# Substitutions in a nanobody modelled against a Sphingomonadales addiction module antidote protein

## Starting design

The starting design was a 116-residue nanobody (VHH) directed at an addiction module antidote protein from Sphingomonadales. All structures and binding outcomes reported here were computed, and none was measured.

Target sequence: MSEILEKLLLPLPDIRSLPSVEAKLIIAFRLAVVASQNSYDCLDHLSERLGGRRAATRILILAETIGAAWQEPFQIGRPCSSLTTPDEIWLVAAIRLAAGDNRPGFDSLSHEMLGDCERERIYHDLGNFVAAYSRPRG

Starting nanobody sequence: QVQLQESGGGLVQAGGSLRLSCVASGRISSANVMVWFRQAPGKERKFVAAILGEQTYYAESVKGRFTISRDNAKNTVHLQMNSLKPEDTAVYYCHSRNLRTYDDYWGKGTQVTVSS

Folding the sequences together gives this model.
């Protein structure tokens, strides 16, 4: 059975029980959303968390694209909260699918949540983030 | 609110086939993962198969023998079980999870018994 599906079937996890990479991604995404909503410049802080400015820039872009795409608001926890949301778990699954270049898996995960144009834009931005996060300095 | 009703269980000889159905009374979308679990007496409930959108997933023990499918027009998920073995004997449960809300729904189960 897919590792991704197994995680999607578990109870909503406490962020402390997640692998450190997944927890970092959730916290970084929360910060990107909060910074965007409050016009706060968090580029340096995100750069430290994600290992480079390219990854920080790409997660900020991803946060803007997601915020524009969802019909209902994409739900995040407060930056320091240990509680995850279903949308945050969806995001981690989506990042893993993009990292594996699994477009059919991403389409199945996002179908009926997102229209065709939104899926294209989000998958593109996920790929750019994954590329930047995998090679943070170059 | 979603209610799930399984049907199609019964007694079958080894090597035979059964087709389970799970009908949902409420709206099911592709944001729902639909899952079959089974539970043998005295054992923990175990994953059998799942469908999410158009992607299907199977436990190794049933791969190649079982096929999960979805009929969206009838709000129904099927499990075609071929080449049945005595170790497939269990109560089979239909499960649905909405991935946006984590609302979980379970059927009451249907008994499958495979005789030697």
């Amino acid at each position: 059975m897919s590792e991704i599906l197994e995680k999607l079937l578990l109870p909503l996890p406490d962020i402390r029980s997640l692998p450190s990479v997944e927890a970092k991604l959730i916290i970084a995404f929360r910060l990107a959303v909060v910074a965007s909503q409050n016009s706060y410049d968090c580029l340096d802080h995100l750069s430290e968390r994600l290992g480079g400015r390219r990854a920080a820039t790409r997660i900020l872009i991803l946060a803007e694209t997601i915020g524009a795409a969802w019909q209902e608001p994409f739900q995040i926890g407060r930056p320091c909260s240990s509680l995850t949301t279903p949308d945050e778990i969806w995001l981690v699954a989506a990042i893993r699918l993009a990292a594996g270049d699994n477009r059919p898996g991403f389409d199945s995960l996002s179908h009926e949540m997102l229209g065709d144009c939104e899926r294209e834009r989000i998958y593109h931005d996920l790929g750019n983030f994954v590329a930047a996060y995998s090679r943070p300095r170059g | 609110q979603v209610q799930l009703q399984e049907s199609g269980g019964g007694l079958v000889q080894a090597g035979g086939s059964l087709r389970l159905s799970c009908v949902a009374s409420g709206r099911i979308s592709s944001a729902n993962v639909m899952v079959w679990f089974r539970q043998a007496p005295g054992k923990e409930r175990k994953f059998v198969a799942a469908i999410l959108g158009e992607q299907t997933y199977y436990a190794e023990s049933v791969k190649g023998r079982f096929t999960i499918s979805r009929d969206n027009a009838k709000n129904t998920v099927h499990l075609q079980m071929n080449s049945l073995k005595p170790e497939d004997t269990a109560v089979y449960y239909c499960h649905s999870r909405n991935l946006r809300t984590y609302d979980d729904y379970w059927g009451k189960g249907t008994q499958v018994t495979v005789s030697s």

Residues are numbered sequentially along each chain, without an antibody numbering scheme, and all substitutions are in the nanobody.

The nanobody sat against the target's leucine-rich N-terminal segment and neighbouring helices. In CDR1, V33 and V35 packed on target L9, while framework residue F47 met target L5. In CDR2, L52 lay against target L109, Q55 against target S108, and Y57 against target S2 and L5.

In CDR3, R97 packed on target L9 and hydrogen-bonded to the backbone of target L8, L9 and L10. L99 rested on target L8. R100 formed a salt bridge with target D87 and contacted target M113, and Y102 covered target L12 and P86. Each variant was made from, and compared with, the current lead, initially this design.

## L52W/Y58H/T101Q

In CDR2, L52 packed on target L109 and Y58 had no consistent target contact, while T101 in CDR3 only grazed target P86. Together, the substitutions were predicted to be severely damaging. The variant could not be placed reliably on the target. Tryptophan may have been too bulky for the leucine's space, but its effect could not be separated from the others.

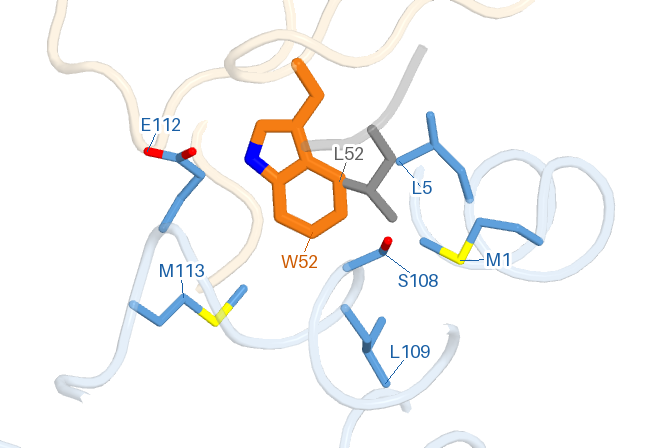
L52W near target L5, L109 and M113, with the old side chain in gray, the new one in orange and target residues in blue. Here and below, any dashes link polar atoms that lie close in one sampled model; the discussion ignores those that don't recur across predictions.

## A50G

A50, in CDR2, made only marginal contact with target L5. Removing its methyl group was predicted to diminish binding sharply. G50 remained at the edge of target L5, but nanobody V33 lost its packing on target L9. The methyl group may have supported neighbouring side chains, or glycine may have loosened the backbone.

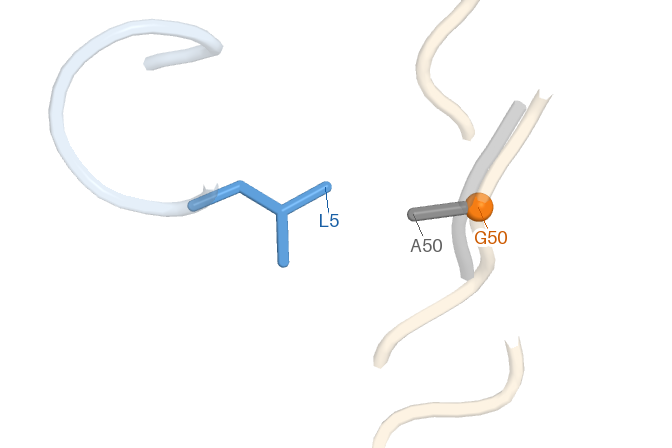
A50G beside target L5.

## T101N

T101 lightly brushed target P86. Asparagine was predicted to be tolerated, with essentially no change, and the current lead was retained. N101 was equally peripheral, which probably explains why one small polar residue could replace another. Elsewhere, nanobody S30 gained a hydrogen bond to target E112 and Q55 gained packing on target P104, without a net predicted benefit.

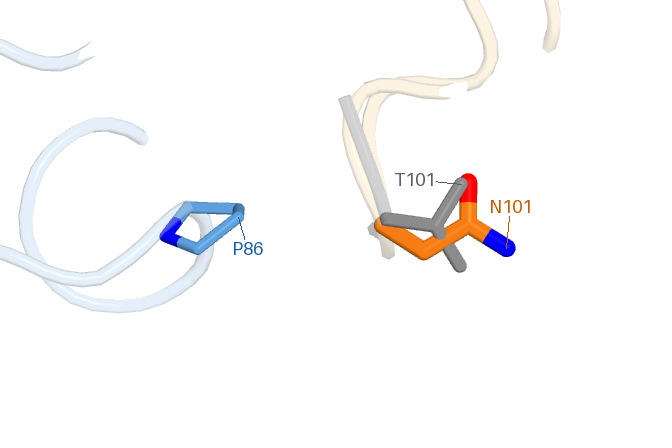
T101N beside target P86.

## L99P

L99, in CDR3, packed against target L8. Proline here was predicted to be highly damaging. No dependable binding arrangement emerged. Proline has less hydrophobic reach than leucine and constrains the backbone, and either property could have disturbed the loop between nanobody R97 and R100.

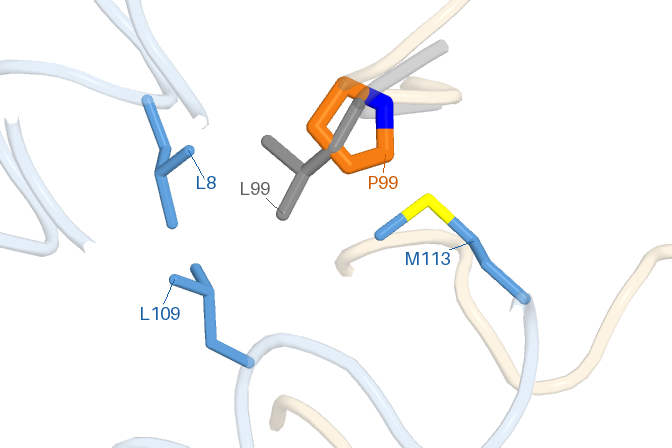
L99P with target L8, L109 and M113.

## Y57F/R97K/L99V

Y57 contacted target S2 and L5, R97 bonded to the backbone of target L8 through L10, and L99 lay on target L8. The combination was predicted to diminish binding greatly. Its position on the target was left uncertain. Each substitution was conservative, yet lysine lacks arginine's spread of hydrogen-bond donors and valine is shorter than leucine. Either difference might have mattered, though neither was isolated.

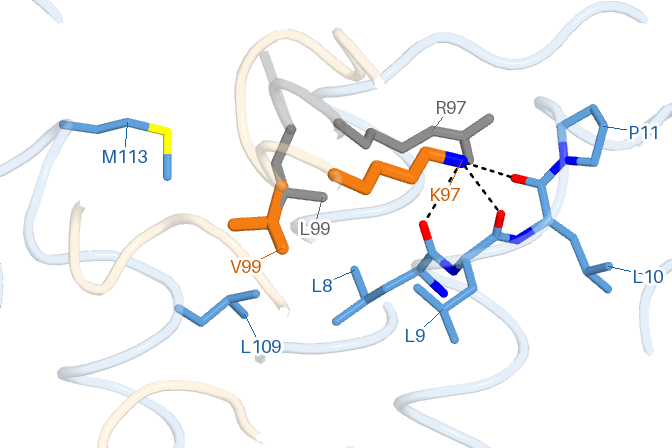
R97K and L99V near target L8, L9, L10 and M113.

## L99S

This variant changed only L99, the hydrophobic partner of target L8. A large loss of binding was predicted for serine. Again, no reliable complex was obtained. Because serine does not constrain the backbone as proline does, the simplest inference covering all the substitutions here was that the position needed leucine's nonpolar bulk and reach.

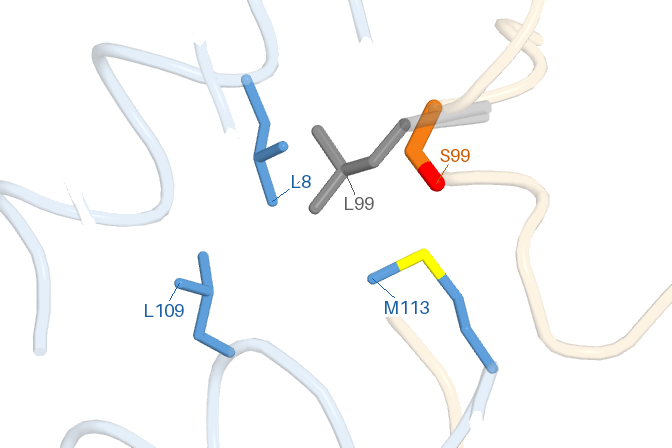
L99S with target L8, L109 and M113.

## S30R/R100Y/Y102I

S30, in CDR1, skirted target S108, H111 and E112. R100 paired with target D87 and packed on target M113, and Y102 lay over target L12 and P86. This set was predicted to be strongly damaging. The variant had no well-defined placement. It removed both a salt bridge and an aromatic contact while adding a long charged side chain, so the cause could not be assigned.

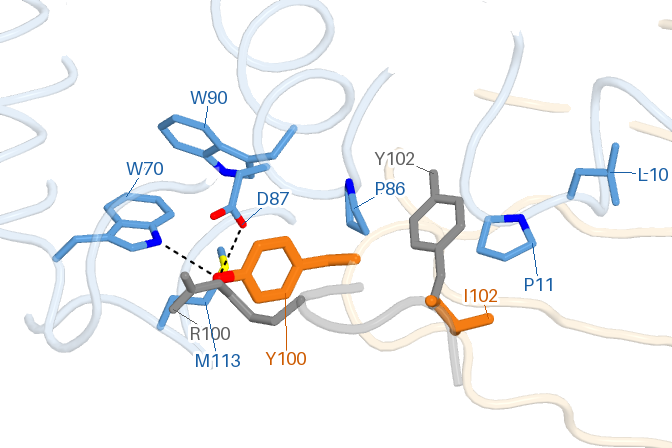
R100Y and Y102I near target P11, P86, D87 and M113.

## R100S

Here R100, which contacted target D87 and M113, was replaced alone. Serine was predicted to diminish binding severely. The interface could no longer be modelled with confidence. Serine offers neither a positive charge for the aspartate nor a long chain to lay against the methionine. The earlier tyrosine also lacked charge, consistent with an important role for the salt bridge.

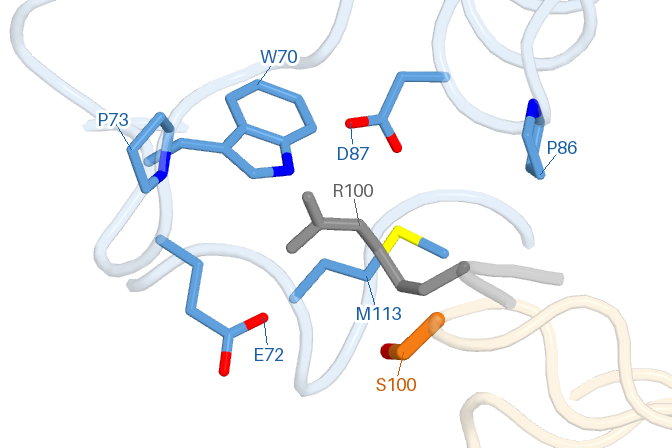
R100S near target W70, D87 and M113, with the variant overlaid on the earlier design's pose.

## V33M/Y57Q/T101K

V33 packed on target L9, Y57 met target S2 and L5, and T101 lay at the margin of target P86. The three substitutions were jointly predicted to be very damaging. No trustworthy binding geometry resulted. The longer methionine may have crowded the target leucines, but the other substitutions could also have contributed.

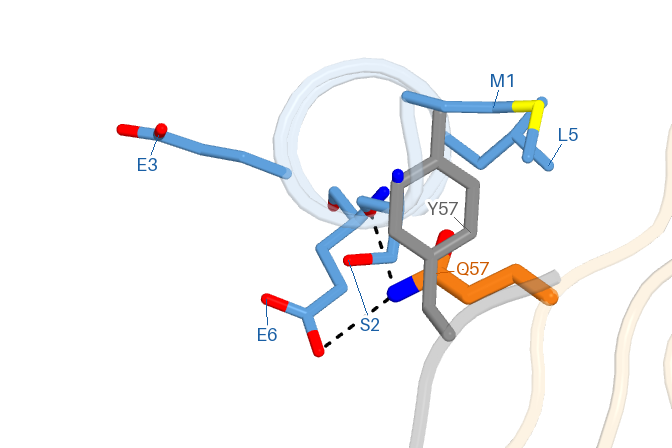
Y57Q near target M1, S2, L5 and E6.

## Y102W

Y102, in CDR3, packed on target L12 and P86. Tryptophan was predicted to boost binding, and this variant became the current lead. W102 kept those contacts, extended to target L8, P11 and I89, and hydrogen-bonded to the backbone of target L10. Nanobody A50 also packed on target L5. The larger indole probably filled this leucine- and proline-lined patch more completely, while its NH offered a donor suited to a backbone carbonyl.

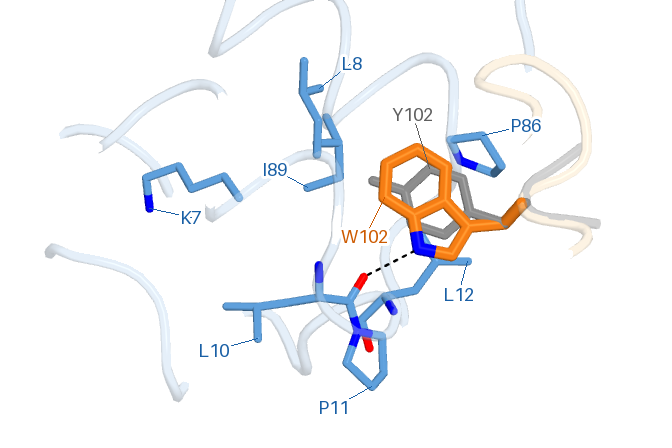
Y102W among target L8, L10, P11, L12, P86 and I89.

## V33W

In the Y102W lead, V33 of CDR1 rested on target L9. Placing tryptophan here was predicted to be severely damaging. The nanobody no longer had a credible position on the target. Together with the earlier methionine-containing variant, this suggested a close fit with little room beyond valine.

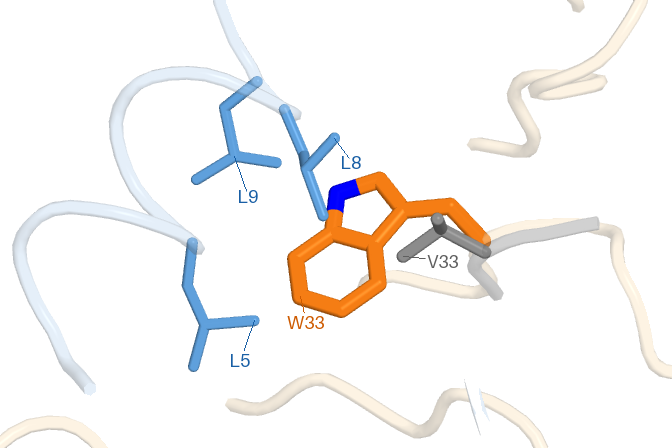
V33W facing target L5, L8 and L9.

## S29D

S29, in CDR1, packed against target E112 in the current lead. For aspartate, a steep decline in binding was predicted. The modelled arrangement was too uncertain to define new contacts. Repulsion between the introduced carboxylate and the target glutamate was a likely explanation.

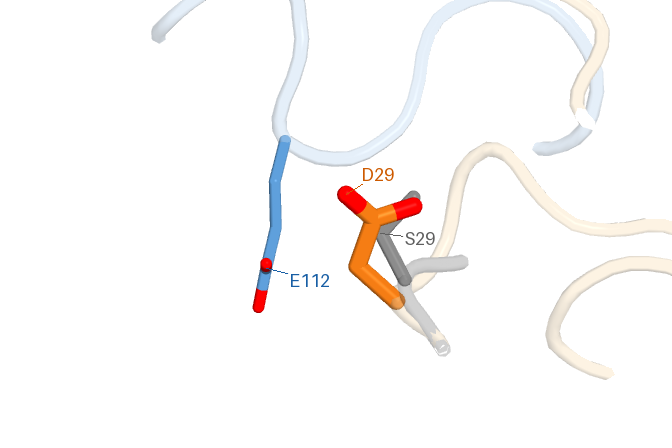
S29D next to target E112.

## Q55M/T56L/N98E

Q55, in CDR2, packed on target S108 and formed a backbone hydrogen bond with it. Neither T56 in CDR2 nor N98 in CDR3 contacted the target consistently. The combination was predicted to be advantageous and was carried forward with Y102W as the current lead.

M55 packed on target L5, G105 and S108, whereas L56 only skimmed target M1 and L5, and E98 made no stable contact. Elsewhere in the nanobody, E54 gained a backbone hydrogen bond to target S108, A31 packed on target M113, and L52 reached target L5, which F47 ceased to contact. Methionine's flexible nonpolar chain plausibly suited the space between the target helices, but no variant isolated its contribution.

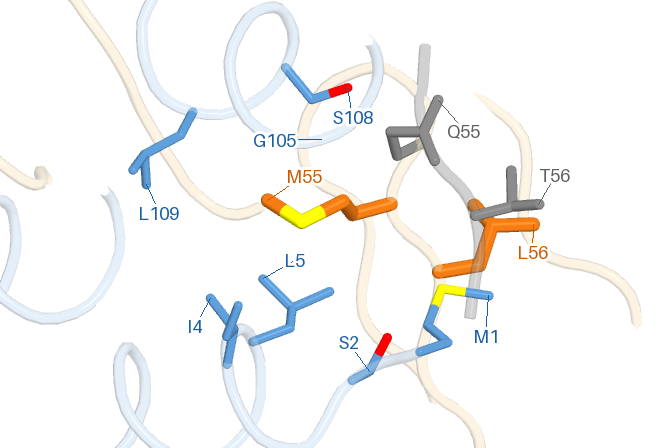
Q55M and T56L near target M1, L5, G105 and S108.

## L52Y

L52 now packed on both target L5 and L109. Tyrosine was predicted to diminish binding, and it was not adopted. Y52 packed on target L109 and E112 and hydrogen-bonded to the backbone of target L109, but lost contact with target L5. The new bond apparently did not compensate. As the earlier tryptophan-containing variant also hinted, leucine seemed to fit here better than a large ring.

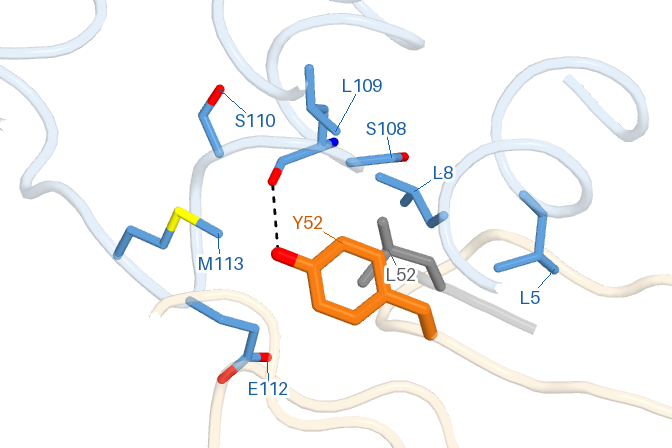
L52Y among target L5, L109 and E112.

## I51L

I51, in CDR2, had no persistent contact with the target. Exchanging it for leucine was predicted to be tolerated, with no appreciable effect, so the current lead stood. L51 likewise stayed out of the interface, as might be expected of an isomeric replacement. Nanobody R100 lost its packing on target D87 and a hydrogen bond to the backbone of target E72, distant changes that the local contacts did not explain.

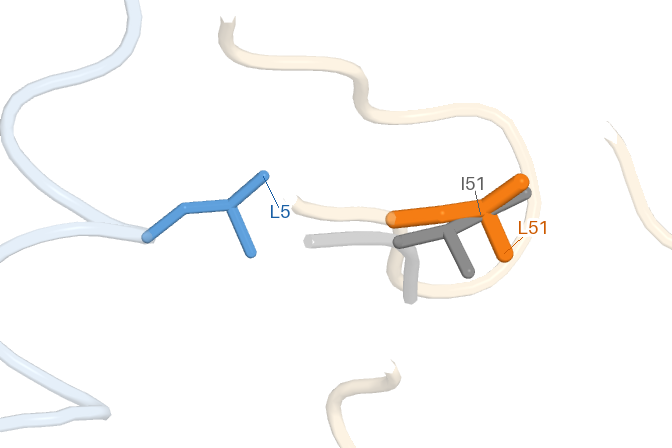
I51L shown with target L5.

## W102I

W102 packed on target L8, P11, L12, P86 and I89 and bonded to the backbone of target L10. Isoleucine was predicted to be highly damaging. The nanobody adopted a different orientation, in which I102 merely brushed target E72 and Q75. Hydrophobicity alone thus appeared insufficient. The predicted preference for tryptophan over both tyrosine and isoleucine pointed to a need for a broad aromatic surface.

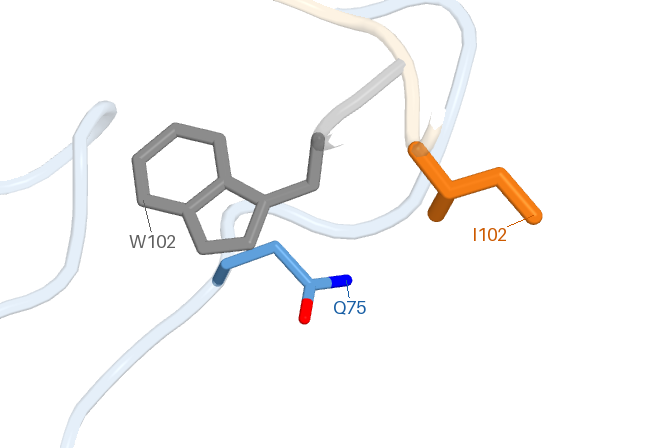
W102I near target Q75, with the previous nanobody overlaid on the new pose.

## Y57G

In the current lead, Y57 of CDR2 packed only on target S2. Removing its side chain was predicted to boost binding, and the substitution was retained. G57 made only faint contact with target M1 and L5, but nanobody F47 gained packing on target M1, and M55 on target I4. Losing the ring may have let the target's N-terminus settle closer. The earlier phenylalanine and glutamine variants carried other substitutions and did not test this idea.

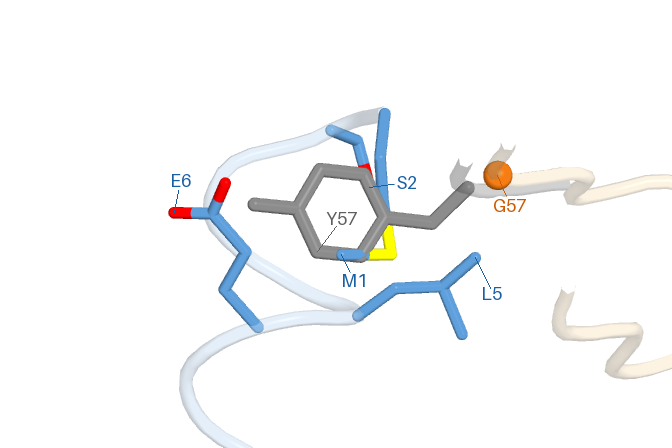
Y57G near target M1, S2, L5 and E6.

## Final design

The best design overall carried Q55M/T56L/Y57G/N98E/Y102W. It had a confidently modelled interface and was predicted to bind far better than the starting nanobody.

Final nanobody sequence: QVQLQESGGGLVQAGGSLRLSCVASGRISSANVMVWFRQAPGKERKFVAAILGEMLGYAESVKGRFTISRDNAKNTVHLQMNSLKPEDTAVYYCHSRELRTWDDYWGKGTQVTVSS

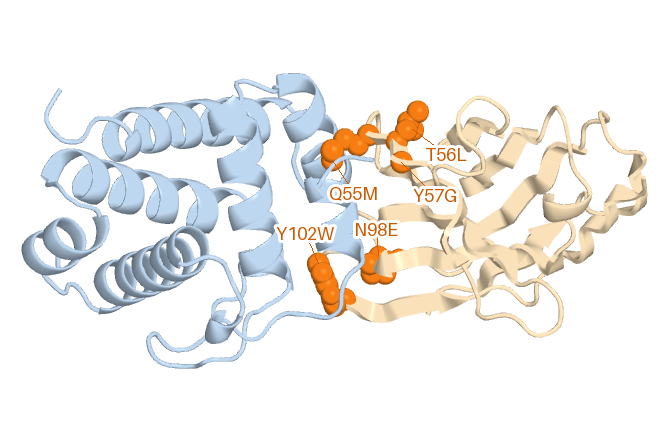
The final complex, with the target in pale blue, the nanobody in pale orange and side chains differing from the start as orange spheres.

## What the predictions favor for this target

The predictions favor close hydrophobic packing around target L5, L8, L9, L109 and M113. In the nanobody, this meant compact valines at 33 and 35, leucines at 52 and 99, and a supporting alanine at 50. Methionine at 55 covered target I4, L5, G105 and S108, although its benefit was predicted only in combination. Glycine at 57 was preferred to tyrosine, apparently making room for the target's N-terminus.

CDR3 supplied the main anchors. The predictions favor tryptophan at 102 for the patch formed by target L8, P11, L12, P86 and I89. They also favor arginine at 100, which paired with target D87, packed on target W70 and M113, and bonded to the backbone of target E72 and P73. R97 bonded to the backbone of target L8 and L10 and appeared worth keeping, though it was never changed alone.

The changes to avoid, according to the predictions, are large rings at 33 or 52, glycine at 50, a negative charge at 29 beside target E112, and loss of the leucine at 99, the arginine at 100 or the aromatic ring at 102. Positions 51 and 101 accepted conservative substitutions without predicted gain.